The starting design is a 67-residue minibinder against an HTH domain-containing protein from Corynebacterium.

Target sequence: MHTPPALRGLKLIELMQWGQRFAGWELSELTGIKPRTLRNYFTQLKAAGYCIESTPGADGEYWLDPGHYVYPLRFTNEEARTIVIALDVLRTVAPPDSPLMQDAKVLHYLIGRLLPGAALDEVHQMGKEVTRGLIKMRAVYSVWEETEGRR

Starting design: DDDLAEAIRRALGDPRSRVRASPDGVSVLVEPSDDIAIFAAPEDDDTIVIYLLRSVSFEALEALLLS

All structures here are models of the complex, and the binding outcomes are predicted from them rather than measured.

The binder's fourth strand lies alongside a target strand, with binder I48, I50 and L52 making backbone hydrogen bonds to target F75, L73 and Y71. Its first helix rests on target V106, Y109 and R113, while its third strand and second helix cover target A6, L7 and L10. Each variant mutates the baseline, meaning the best binder so far.

## Variant 1

P42V/L52E changes third-strand P42, which grazes target P4, L7 and L114, and L52, which pairs with target Y71. Statement: these mutations would impair recognition of the target. True?

Result: Not true; predicted recognition stays steady, and the baseline stands. V42 rests on target L114, while E52 loses the strand pairing, so gain and loss may cancel.

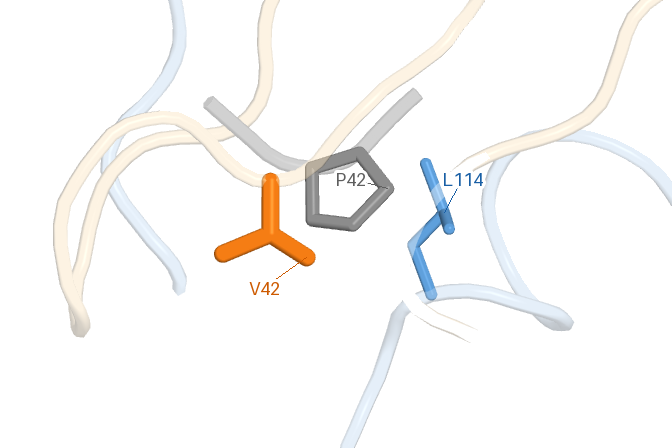
P42V beside target L114, with the old side chain gray, the new one orange and target residues blue. Only one of the repeated predictions is pictured each time, with dashes for its possible hydrogen bonds; only those that persist from model to model count as bonds in the text.

## Variant 2

Binder L4 lies against target Y109 and R113, P42 makes only glancing contacts, and loop residue S57 bonds to the backbone of target A48. How would you describe the impact of L4E/P42R/S57N on binding?

Result: Positive, the models suggest, and this becomes the baseline. R42 hydrogen-bonds to target N77 and the L114 backbone, E4 keeps target Y109, and N57 bonds to target A47's backbone. Arginine's reach plausibly helps, though its contribution is not isolated.

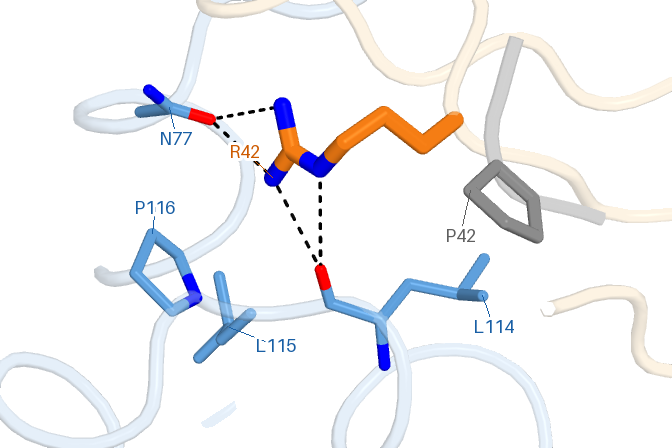
P42R with target N77, L114, L115 and P116.

## Variant 3

Binder D1 brushes target Y109, while third-strand E43 touches target L7 and forms salt bridges with target K11 and R74. Would D1T/E43I make the binder better?

Result: Probably not; predicted binding is far worse. T1 has no stable contact, and I43 keeps only target L7. Losing the carboxylate beside two positive charges is the likely cost.

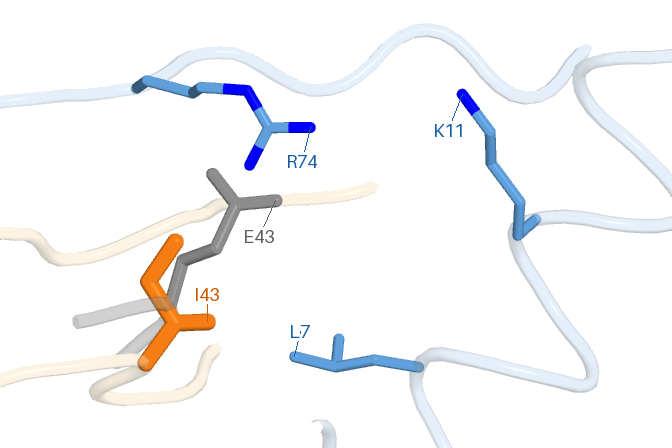
E43I with target L7, K11 and R74.

## Variant 4

E43L/Y51N replaces that same glutamate and fourth-strand Y51, which nestles among target L7, L10, V70 and P72 and hydrogen-bonds to target E14. Statement: this would impair recognition. True?

Result: True, recognition is predicted to suffer greatly. No reliable bound arrangement emerges, so new contacts are unknown. Removing both salt bridges and a well-packed ring probably strips away too much.

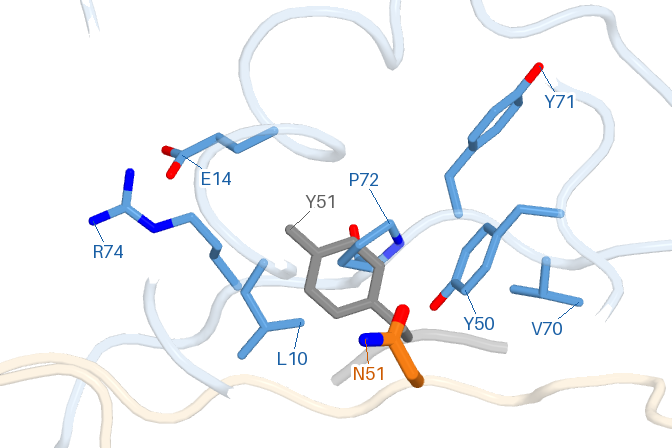
Y51N with target L10, E14, V70, P72 and R74.

## Variant 5

Binder D1 skims target Y109, and third-strand A40 sits lightly by target L110 and L114. How would you describe the impact of D1R/A40T?

Result: Negative, by prediction. R1 stays peripheral. T40 contacts target L110 and bonds to its backbone, but binder S27 and L29 lose that leucine, suggesting that threonine displaces useful neighbours.

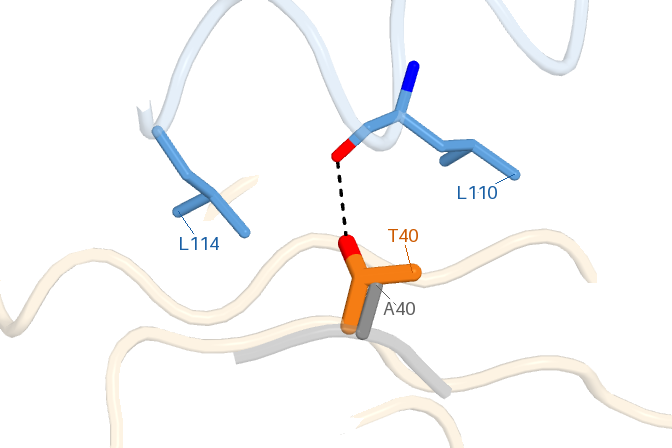
A40T with target L110 and L114.

## Variant 6

Third-strand F39 covers target A6, L7 and L10, while second-helix L65 hardly reaches target A6 and L10. Would F39V/L65V make the binder better?

Result: Probably, yes; predicted binding improves, and both mutations join the baseline. Both valines settle against target L10, and binder A41 gains target L7. Smaller hydrophobic groups may fit this helix more comfortably.

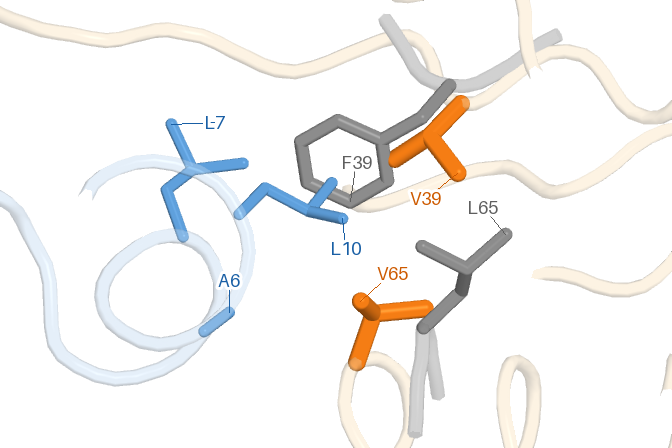
F39V/L65V with target A6, L7 and L10.

## Variant 7

Binder A41 touches target L7, I50 pairs with target L73 while contacting F75 and I111, and L52 now only skirts target Y69 to Y71. Statement: A41N/I50M/L52V would impair recognition. True?

Result: Not true; computed recognition holds steady, and the baseline stays. All three replacements keep their predecessors' contacts, which suggests some tolerance here.

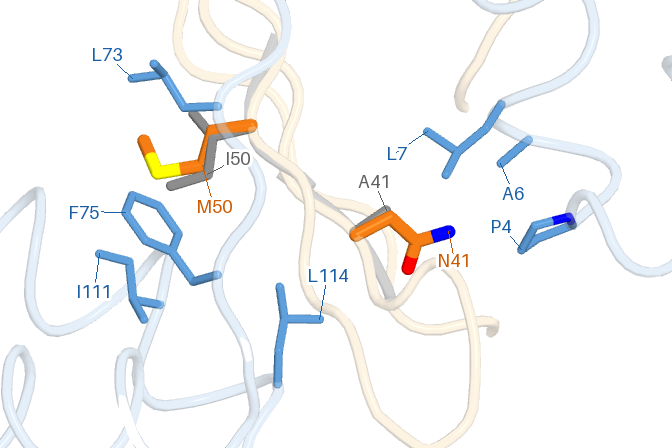
I50M/A41N with target L7, L73, F75 and I111.

## Variant 8

Binder E4 leans on target Y109, while I48 pairs with target F75 and touches target L114. How would you describe the impact of E4R/I48R?

Result: Strongly negative, in the models. R4 loses its contact. R48 keeps the pairing and bonds to target N77 and the L114 backbone, but binder R42 and D46 each lose a bond to N77. The new arginine may compete with them while putting charge into a hydrophobic spot.

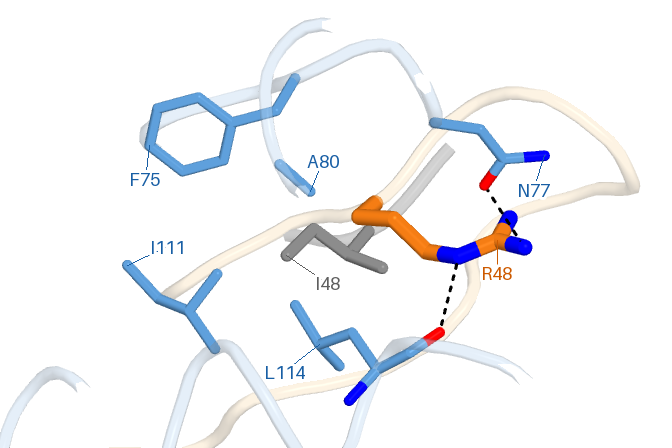
I48R with target F75, N77 and L114.

## Variant 9

Binder loop residue D46 makes several hydrogen bonds to target N77, fourth-strand L53 touches target V70, and second-helix L61 grazes target L10 and A48. Would D46Q/L53M/L61D make the binder better?

Result: Probably not; modelled binding is worse. M53 adds target L10, but Q46 keeps only its backbone pairing, and binder V56 and N57 lose contacts with target Y50 and A48. The lost bonds, or D61's charge near a nonpolar surface, could be responsible.

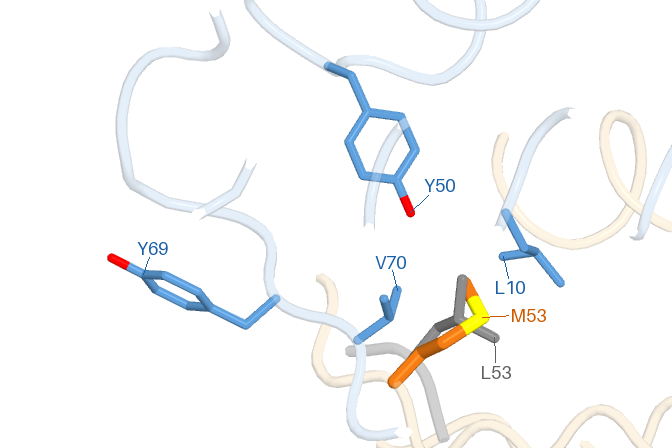
L53M with target L10, Y50, Y69 and V70.

## Variant 10

Binder R42 bridges target N77 and L114, and second-helix L64 sits against target G9, Y41 and Q44. Statement: R42H/L64I would impair recognition. True?

Result: True, severe impairment is predicted, and the binder cannot be placed with confidence. Histidine may be too short for the bridge, or isoleucine's branching may fit the helix poorly.

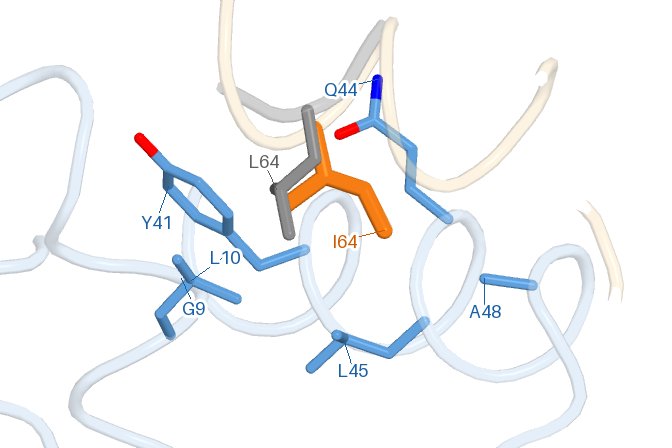
L64I with target G9, Y41 and Q44.

## Variant 11

First-helix I8 contacts target K105, V106 and Y109, L52 lies loosely by the target strand, and loop residue S55 touches target H68. How would you describe the impact of I8V/L52I/S55D?

Result: Negligible, by prediction, so the baseline remains. V8 gives up only target K105, while I52 and D55 make glancing contacts. The lost contacts seem peripheral.

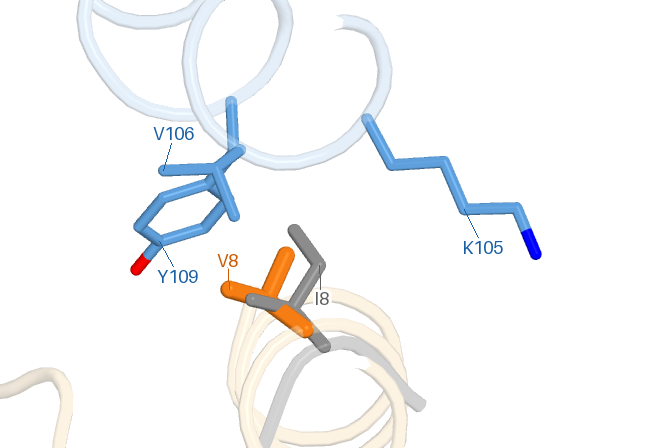
I8V with target K105, V106 and Y109.

## Variant 12

Binder E4 touches target Y109, second-strand L29 rests on target V106 and L110, and D44 has no lasting contact. Would E4Y/L29Y/D44S make the binder better?

Result: Probably not; predicted binding looks unchanged, and the baseline is kept. Both tyrosines preserve the packing, Y4 bonds to target H108, and S44 stays free. Bonds lost between binder D46 and target N77 may offset the gain.

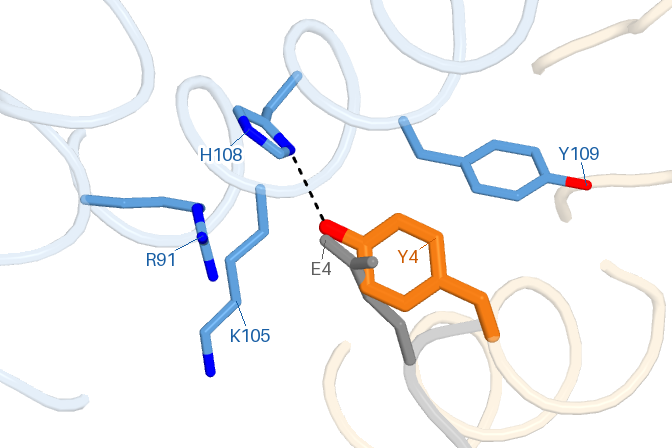
E4Y with target R91, K105, H108 and Y109.

## Variant 13

Third-strand A41 sits on target L7, and S55 on target H68. Statement: A41G/S55D would impair recognition. True?

Result: Not true; recognition is expected to improve, making this the baseline. G41 scarcely meets target L7, but binder V26 gains target P4 and L7, and binder D24 also reaches P4. D55 makes a backbone hydrogen bond with target H68. Removing a methyl group may let the surfaces reseat. S55D also appears in the neutral variant 11, but neither mutation is tested alone.

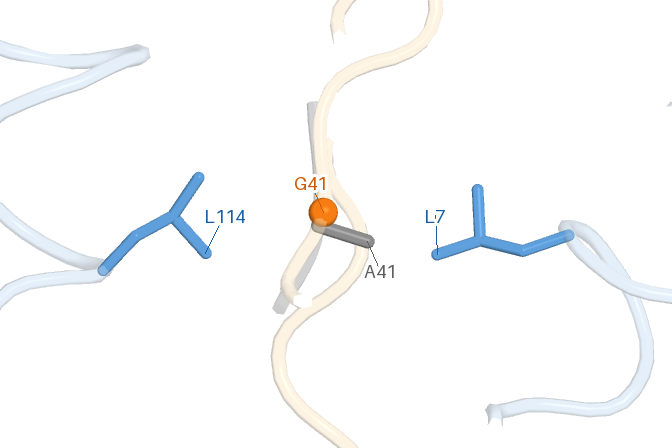
A41G with target L7 and L114.

## Variant 14

Second-strand S27 hydrogen-bonds to target R113, while binder A7 and I36 have no regular target partners. How would you describe the impact of A7R/S27A/I36R?

Result: Negative, the models suggest. Neither arginine engages the target, A27 loses the hydrogen bond, and binder D46 loses its backbone pairing with target N77. The missing hydroxyl is a plausible cause.

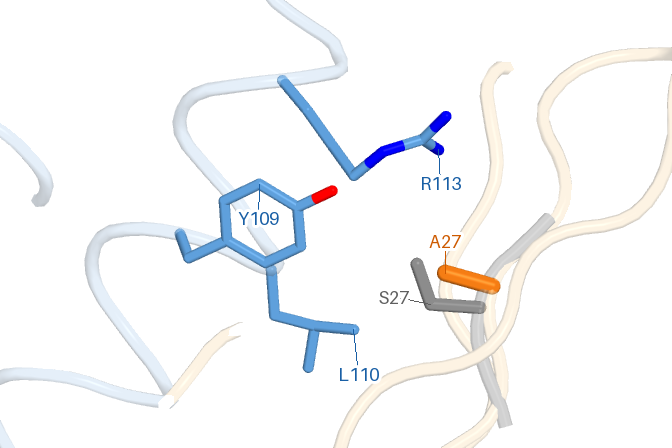
S27A with target Y109, L110 and R113.

## Variant 15

A7R/L12A/S27A repeats two of those mutations and shortens first-helix L12, which contacts target V106. Would this make the binder better?

Result: Probably not; computed binding is worse. A12 and A27 give up their predecessors' interactions, and binder E4 and I8 lose packing around target V106 and Y109. The first helix apparently loosens, though the shared A7R/S27A could explain both setbacks.

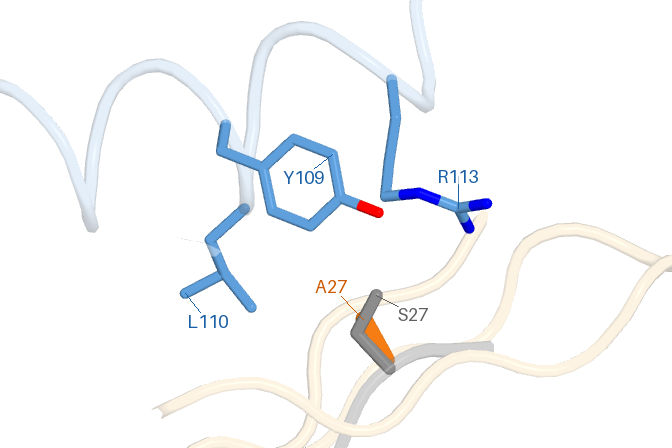
S27A beside target Y109, L110 and R113.

## Variant 16

Binder loop residue D34 has no stable contact, while E43 now makes a backbone hydrogen bond with target T3 and a salt bridge with target R74. Statement: D34K/E43D would impair recognition. True?

Result: True, predicted recognition declines. K34 stays unengaged, and D43 keeps the salt bridge but loses target T3. Length may matter as well as charge, although an effect of D34K cannot be excluded.

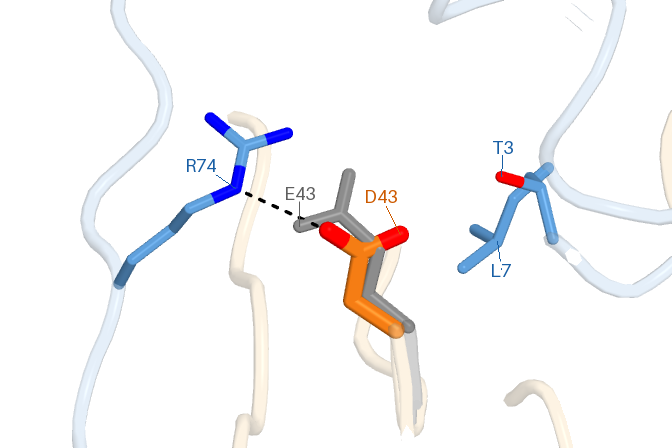
E43D with target T3, L7 and R74.

## What the target wants

The best design carries L4E/P42R/S57N, F39V/L65V and A41G/S55D, and is predicted to bind far better than the start.

Final design: DDDEAEAIRRALGDPRSRVRASPDGVSVLVEPSDDIAIVAGREDDDTIVIYLLRDVNFEALEALVLS

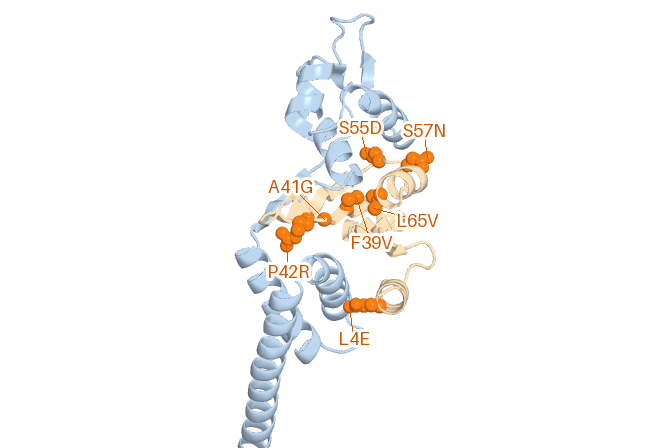
The final complex, with the target pale blue, the binder pale orange and side chains that differ from the start as orange spheres.

The predictions favor a binder strand paired with target Y71 to F75, with hydrophobic side chains at binder positions 48 and 50 and a tyrosine at 51 that both packs and hydrogen-bonds. Around it they favor specific polar partners: binder R42 and D46 for target N77, binder E43 for target R74, and binder S27 for target R113. Small residues, here binder V39, V65 and G41, appear to suit the target helix bearing A6, L7 and L10, while hydrophobic binder residues 8 and 12 cover target V106.

The predictions disfavor neutralizing or shortening binder E43, shrinking Y51 or L12, replacing R42, D46 or S27, enlarging A40, and putting charge at binder positions 48 or 61. Because every variant combines mutations, each of these preferences remains an inference.